Interviewer: The target is a putative acetyltransferase from the Rhizobium/Agrobacterium group.

Its sequence: MHHYFRPITPDDSADLEKLWRTSWTLTYGPSLGPEALSKMLKDLDDNGVASMLPGTGERGYCMVRENEINGTAVIIERGDTAYLWGMYVHPQQQRKGLGSLLLNGVANTITDAQKVEIRVLGSSPQALAFYQTHGFVESGREAIDLLGKLTAEAIVMSAYVENLRPRFA

The starting antibody Fv, numbered sequentially along each chain: VH: QVQLQESGPGLVKPSETLSLTCAVSGYSILSAKLLGWIRQPPGKGLEWIGSIIFMGFLSYNPSLKSRVTISVDTSKNQFSLKLSSVTAADTAVYYCAGDFGGINYFVNWGQGTLVTVSS VL: QSVLTQPPSVSAAPGQKVTISCSGSSSNIGGNDVSWYQQLPGTAPKLLIYDNNKRLSGIPDRFSGSKSGTSATLGITGLQTGDEADYYCGTPEGFHEEVFGGGTKLEIK

Here is the predicted structure of the unmutated complex.
Amino acid sequence: MHHYFRPITPDDSADLEKLWRTSWTLTYGPSLGPEALSKMLKDLDDNGVASMLPGTGERGYCMVRENEINGTAVIIERGDTAYLWGMYVHPQQQRKGLGSLLLNGVANTITDAQKVEIRVLGSSPQALAFYQTHGFVESGREAIDLLGKLTAEAIVMSAYVENLRPRFA
Amino acid sequence: QVQLQESGPGLVKPSETLSLTCAVSGYSILSAKLLGWIRQPPGKGLEWIGSIIFMGFLSYNPSLKSRVTISVDTSKNQFSLKLSSVTAADTAVYYCAGDFGGINYFVNWGQGTLVTVSS
Amino acid sequence: QSVLTQPPSVSAAPGQKVTISCSGSSSNIGGNDVSWYQQLPGTAPKLLIYDNNKRLSGIPDRFSGSKSGTSATLGITGLQTGDEADYYCGTPEGFHEEVFGGGTKLEIK
């Protein structure tokens, strides 16, 4: 009935691949075009998902209901900042509070960092609004080079960890 | 077997742009966990220049960030380094390196290429 | 000026042991895991140790690593003449930024 929050395990690879394929198709397909998207998906088929799983020092989390993974995020804490990336929510679960629950769950796992930092594509107004609603503010802008074909801008945003944790009562 | 090989001009004039390419064989750069450039001036230590993380996000050494561009060419399975406004202090052996096994460290290294900045 | 401090050189005889230190701060070694690289003369660096104390596959168990607070140590026992090299510590700092020590030359005498 409800989603629950847990760490990613290696056994989650197939379910995570399914979520990533859906999210990439909807998120990057319009920007990259069908040729570039097809190449990304073929590389996924040929090489698997190992490089997208949390690496050493990174922690991955997911939101699960009835054996389906409908949300995922990856973080790494480095000094004063936790870097959040790879945050995806299944399109059919968007605008149902799943992203907020995932973000709250991730914030509860942070032990040492005081801030969370994320990079959001400037062409994603829904993602920007979501993070702004959770108290993230723009702290910078960076260029990105998607597949050597799309020069885009990422908006760097940050929030205080204490403001992301659930309130009691 | 993953192999990395640097290529580019070995001599660059001061104030010009140093440009290097790393050719990757045996693995797709789209699936690499980490791709990066490290340099070593003759007789000195290693200096990290910058990295490409999954999905094309970039991280640069703050001391070099204003002069560095790292980019990919997926059709050739290559990634590149450009360092603008070079001086003699940029003379070094330049290495490309990466991680294709998911441990998030520089596991695979190219053999390195010496770039000399001289007038 | 390296962010991580290593002694410039150490020396020992064949068969002996040596330790190489690496000192950092709370923003790098203190909050992150340490790696160690060996660079034989005229070659590219080679990863030996990652995650403070894990050996890469194929690295002999006479190489070991440890971390305490903001410092890390590479230990090498049963020294061989082929171990004569430069050794570098490394660790992340910030968003996927990497910092290296200045390097330590190991001389086998």

Designer: All structures and effects on binding here are computed estimates, untested by experiment.

Interviewer: How would light F95→D change the binder's engagement with the target?

Designer: It is predicted to weaken engagement. In CDR-L3, F95 rests against the target's Y83 and R119, and its backbone hydrogen-bonds to Y83. With aspartate, the model finds no reliable binding arrangement. A negative charge might seem to suit arginine, but the broad ring probably matters more. The starting design remains the incumbent, our best so far.

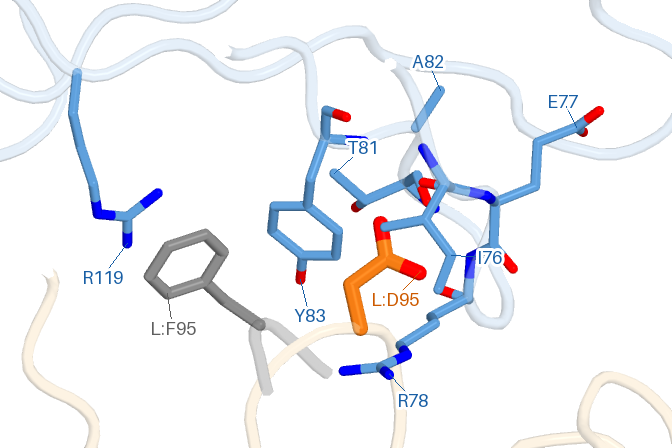
Light F95→D is overlaid on the earlier pose near target Y83 and R119, with the old side chain gray, the new one orange and target residues blue. Only one of the repeated predictions is pictured each time, with dashes for its possible hydrogen bonds; the text goes by what most predictions agree on, which may be fewer bonds.

Interviewer: Does heavy F57→Y + heavy N104→I + light G31→D strengthen the binder's hold?

Designer: No, predicted binding gets weaker. Heavy F57 in CDR-H2 lies against target R119, I144 and A154. Heavy N104 only grazes the target, and light G31 makes no lasting contact. The variant's placement is uncertain, and I can't separate the three effects.

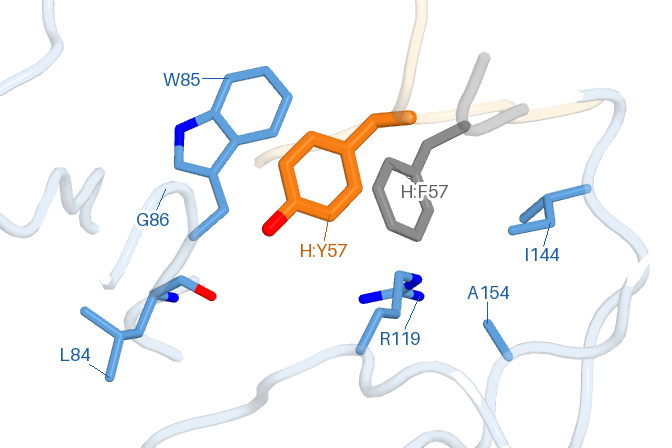
Heavy F57→Y is overlaid on the earlier pose beside target R119, I144 and A154.

Interviewer: If we swap in heavy F57→Y + light G94→S + light H96→Y, does it hold on any differently?

Designer: Yes, it loses hold in the prediction, again without a dependable pose. Both light residues start out just brushing target R78. The shared F57→Y might put a hydroxyl in an unwelcoming, partly nonpolar spot, but neither variant isolates it.

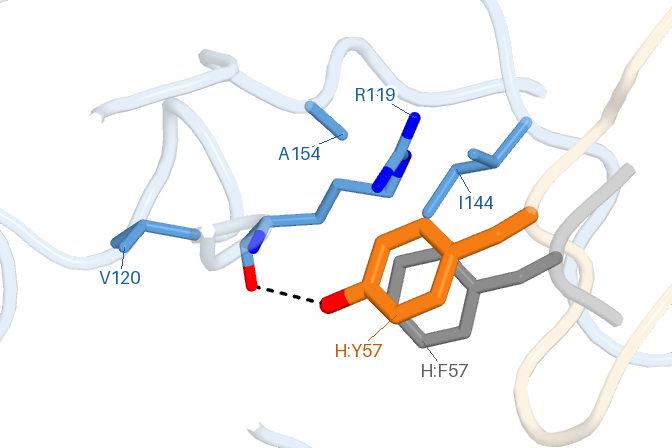
Heavy F57→Y is shown with target R119, V120, I144 and A154.

Interviewer: Is binding impaired by light F95→I?

Designer: Yes, the model expects so, and cannot place the variant with confidence. Isoleucine keeps the position hydrophobic but is branched rather than flat. Together with the aspartate result, that suggests target Y83 and R119 favor an aromatic face.

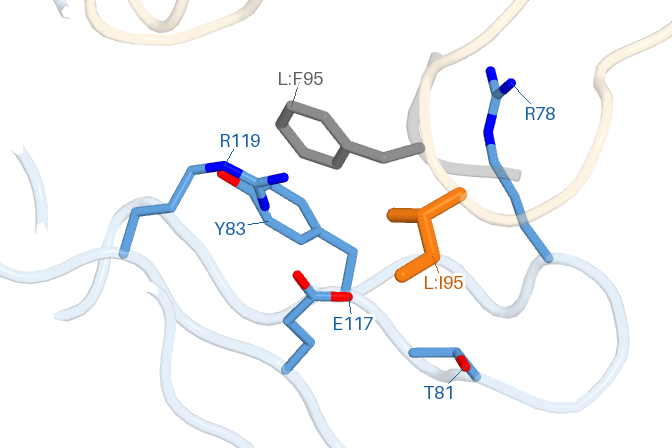
Light F95→I is shown near target R78, Y83 and R119.

Interviewer: How would heavy Y27→S + heavy F54→D + light G31→S change engagement?

Designer: Predicted engagement weakens, and no convincing pose emerges. Of the three original residues, only heavy F54 in CDR-H2 has a steady contact, against target M52. A charge beside that nonpolar side chain could be costly, though the other mutations may contribute.

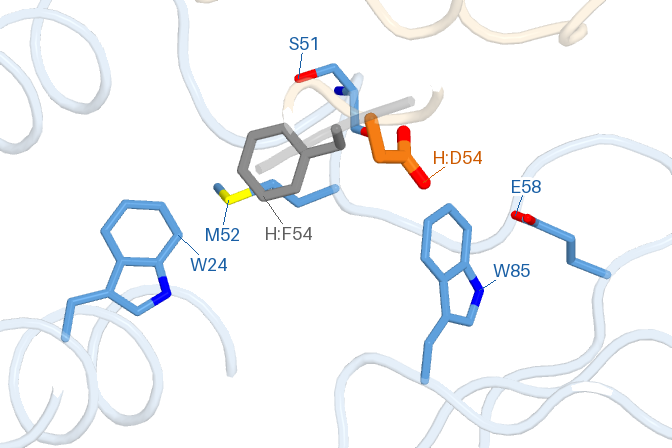
Heavy F54→D is overlaid on the earlier pose near target W24, M52 and W85.

Interviewer: Does heavy L58→F strengthen the hold?

Designer: No, computed binding gets weaker. L58 in CDR-H2 only skims target E142 and A143, and the variant has no trustworthy pose. Those slight contacts don't explain the loss. The starting design is still the incumbent.

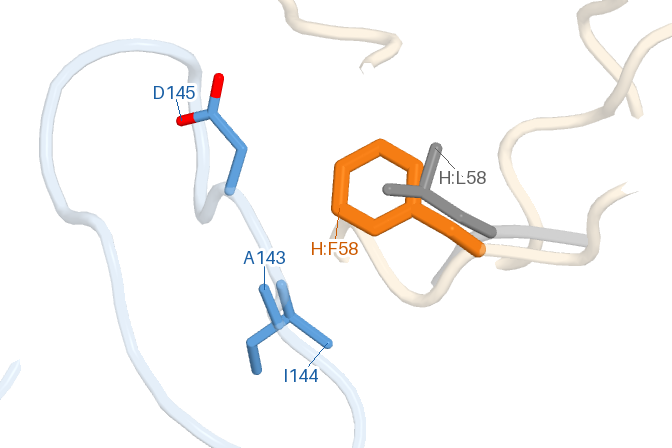
Heavy L58→F is shown beside target A143, I144 and D145.

Interviewer: If we swap in heavy G102→N, does it hold on any differently?

Designer: Yes, it is predicted to hold on far better. The CDR-H3 glycine hardly reaches target G55 and T56. Asparagine sits against target A50 and hydrogen-bonds to the backbone of P54. A small amide plausibly suits this loop because it can pair with exposed backbone groups. Although light F95 loses its backbone bond to target Y83, this variant becomes the incumbent.

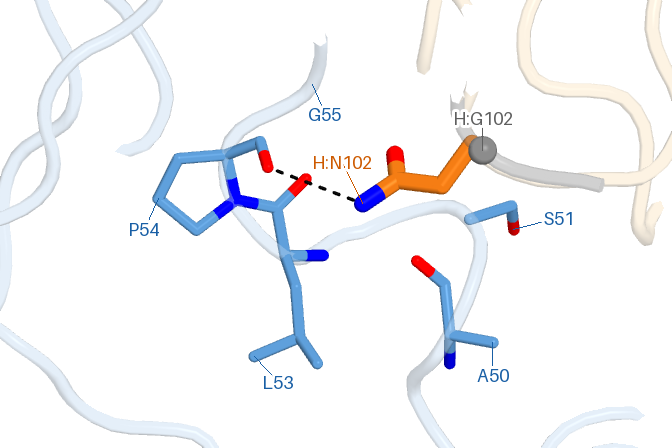
Heavy G102→N is shown with target A50, S51, L53, P54 and G55.

Interviewer: Is binding impaired by heavy M55→Y + heavy G56→M + light G31→Q?

Designer: Yes, in the prediction. Heavy M55 in CDR-H2 nestles against target W24, Y28 and M40, whereas tyrosine contacts M40 and L147, leaving both rings behind. Heavy 56 keeps its backbone bond to target D145, and light Q31 settles against target G79. Losing the aromatic neighbors may be the cost, but that mutation isn't isolated. The incumbent stays.

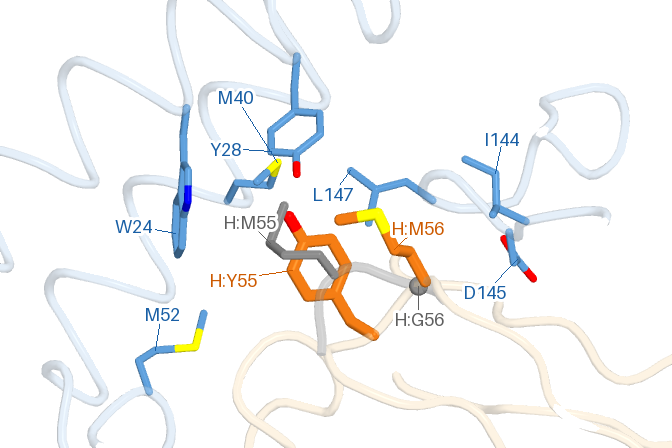
Heavy M55→Y + heavy G56→M are shown near target W24, Y28, M40, D145 and L147.

Interviewer: How would light P92→V change engagement?

Designer: It weakens modeled engagement. Both residues lean on target R78, while contacts shuffle in CDR-H2, with some gained and some lost. Proline may help shape CDR-L3, but the contacts offer no clear explanation.

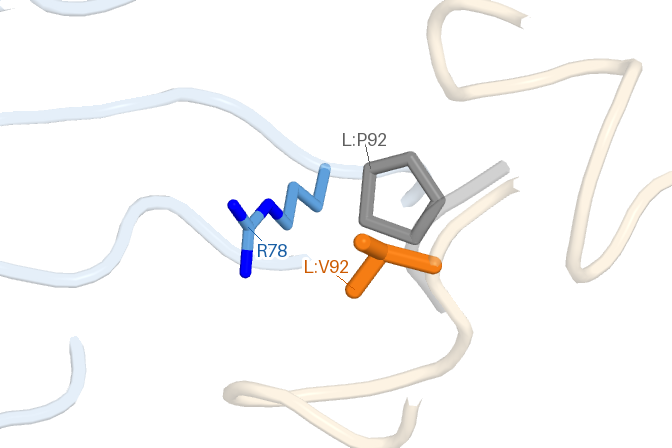
Light P92→V is shown beside target R78.

Interviewer: Does heavy L30→F strengthen the hold?

Designer: No, predicted binding stays roughly where it was. In CDR-H1, leucine touches target K39, D43 and L147. Phenylalanine trades K39 for W24 and M40. Meanwhile, heavy S28 loses its hydrogen bond to target D43, and heavy M55 leaves target M40. Gains and losses may cancel, and the incumbent stays.

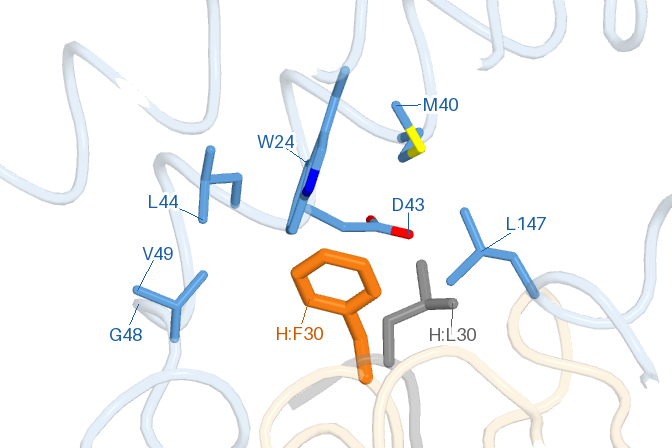
Heavy L30→F is shown with target W24, M40, D43 and L147.

Interviewer: If we swap in heavy S28→E + heavy N104→K + light F95→I, does it hold on any differently?

Designer: Yes, the predicted hold is far weaker, with no reliable pose. In the incumbent, heavy S28 hydrogen-bonds to target D43, and heavy N104 to target E58. Glutamate could repel D43, and lysine might suit E58 in charge but not in reach. Light F95→I also removes the ring from target Y83 and R119, a mutation already unfavorable alone. I can't apportion the loss.

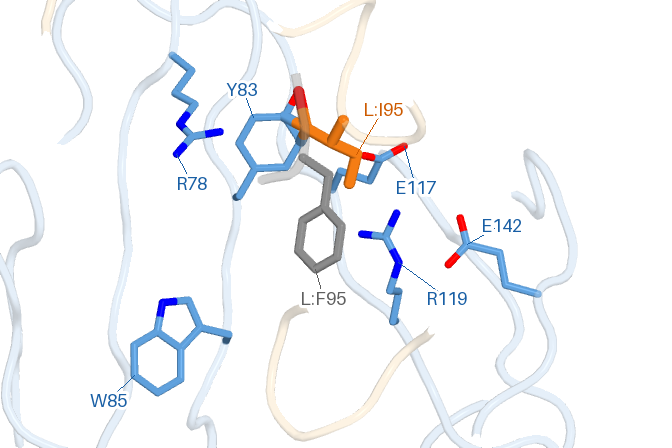
Light F95→I is shown near target Y83, W85 and R119.

Interviewer: Is binding impaired by light D51→E?

Designer: No, it's predicted to be about preserved. Either acid in CDR-L2 rests on target T56, so the extra length seems tolerated. Elsewhere, hydrogen bonds both form and break, and the incumbent stays.

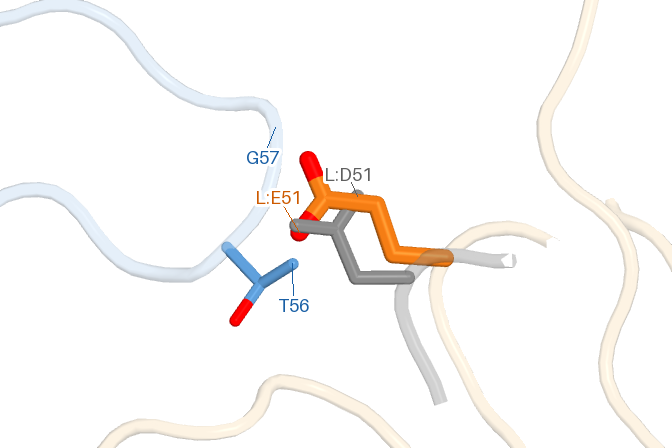
Light D51→E is shown beside target T56 and G57.

Interviewer: How would heavy L30→F + heavy G56→I + light H96→Y change engagement?

Designer: It strengthens predicted engagement, and all three carry forward. Heavy F30 now contacts target D43, L44, N47 and L147. Heavy I56 keeps glycine's backbone bond to target D145 and adds nonpolar contact with I144 and L147. Light H96 only grazed the target, but tyrosine hydrogen-bonds to its E58 and W85 and lies against I76. Heavy S28 and S31 each give up a hydrogen bond.

Since L30→F alone changes little, the gain probably involves the other mutations or their combination. Light H96→Y also appears in an earlier, poorer variant, so context may matter.

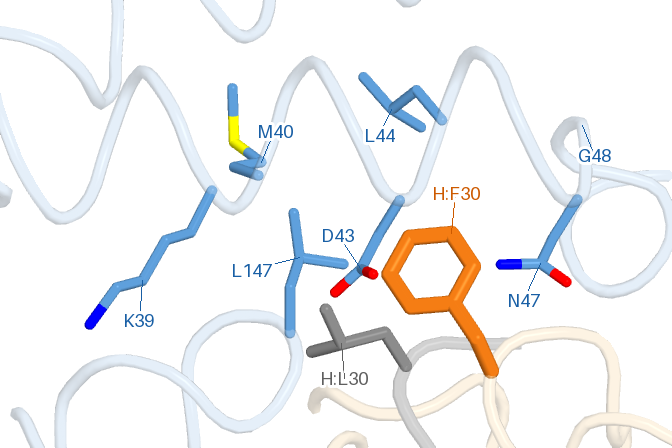
Heavy L30→F is shown with target D43, L44, N47 and L147.

Interviewer: Does heavy I53→F strengthen the hold?

Designer: Yes, predicted binding is far stronger, making this the incumbent. The CDR-H2 isoleucine has no stable target contact, while phenylalanine reaches target W85. Ring against ring is a plausible reason. Heavy K33 loses its salt bridge to target E58 but gains contact with A50, and heavy I52 now touches target D145.

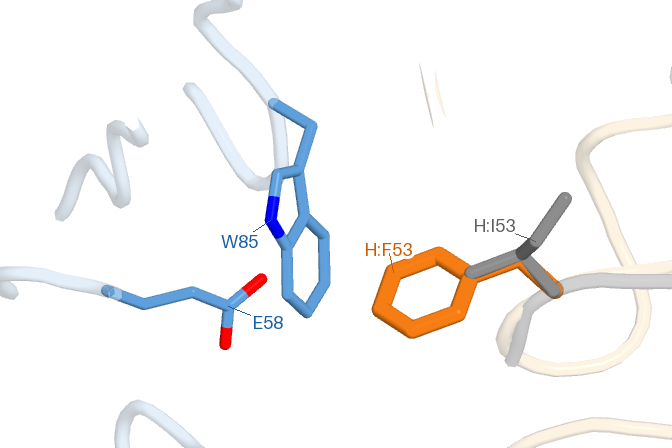
Heavy I53→F is shown near target E58 and W85.

Interviewer: Which design is best overall?

Designer: That one, carrying heavy L30→F + heavy I53→F + heavy G56→I + heavy G102→N + light H96→Y. Its modeled interface is confident, and its predicted binding is far better than at the start.

Its sequence: VH: QVQLQESGPGLVKPSETLSLTCAVSGYSIFSAKLLGWIRQPPGKGLEWIGSIFFMIFLSYNPSLKSRVTISVDTSKNQFSLKLSSVTAADTAVYYCAGDFGNINYFVNWGQGTLVTVSS VL: QSVLTQPPSVSAAPGQKVTISCSGSSSNIGGNDVSWYQQLPGTAPKLLIYDNNKRLSGIPDRFSGSKSGTSATLGITGLQTGDEADYYCGTPEGFYEEVFGGGTKLEIK

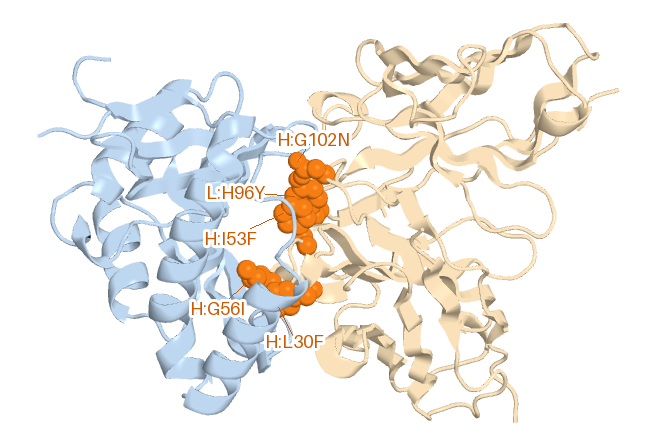
The whole final complex shows the target in pale blue, the binder in pale orange and the changed side chains as orange spheres.

Interviewer: What does this target want from a binder?

Designer: The predictions favor aromatic rings around target W85, supplied by heavy F53, F54 and F57 and light F95, which also covers target Y83 and R119. They favor a small polar side chain at heavy 102, where asparagine bonds to target S51 and the L53 and P54 backbone. Heavy 53 and 102 give the clearest individual gains.

Around that core, the best model has nonpolar heavy F30, M55 and I56 against target L147, backbone bonds from CDR-H2 to target D145 and L147, and heavy N104 and light Y96 hydrogen-bonding to target E58.

The predictions discourage aspartate or isoleucine at light 95, valine at light 92 and phenylalanine at heavy 58. Acids at heavy 28 or 54 and tyrosine at heavy 55 or 57 are also suspect, though they appear only alongside other mutations.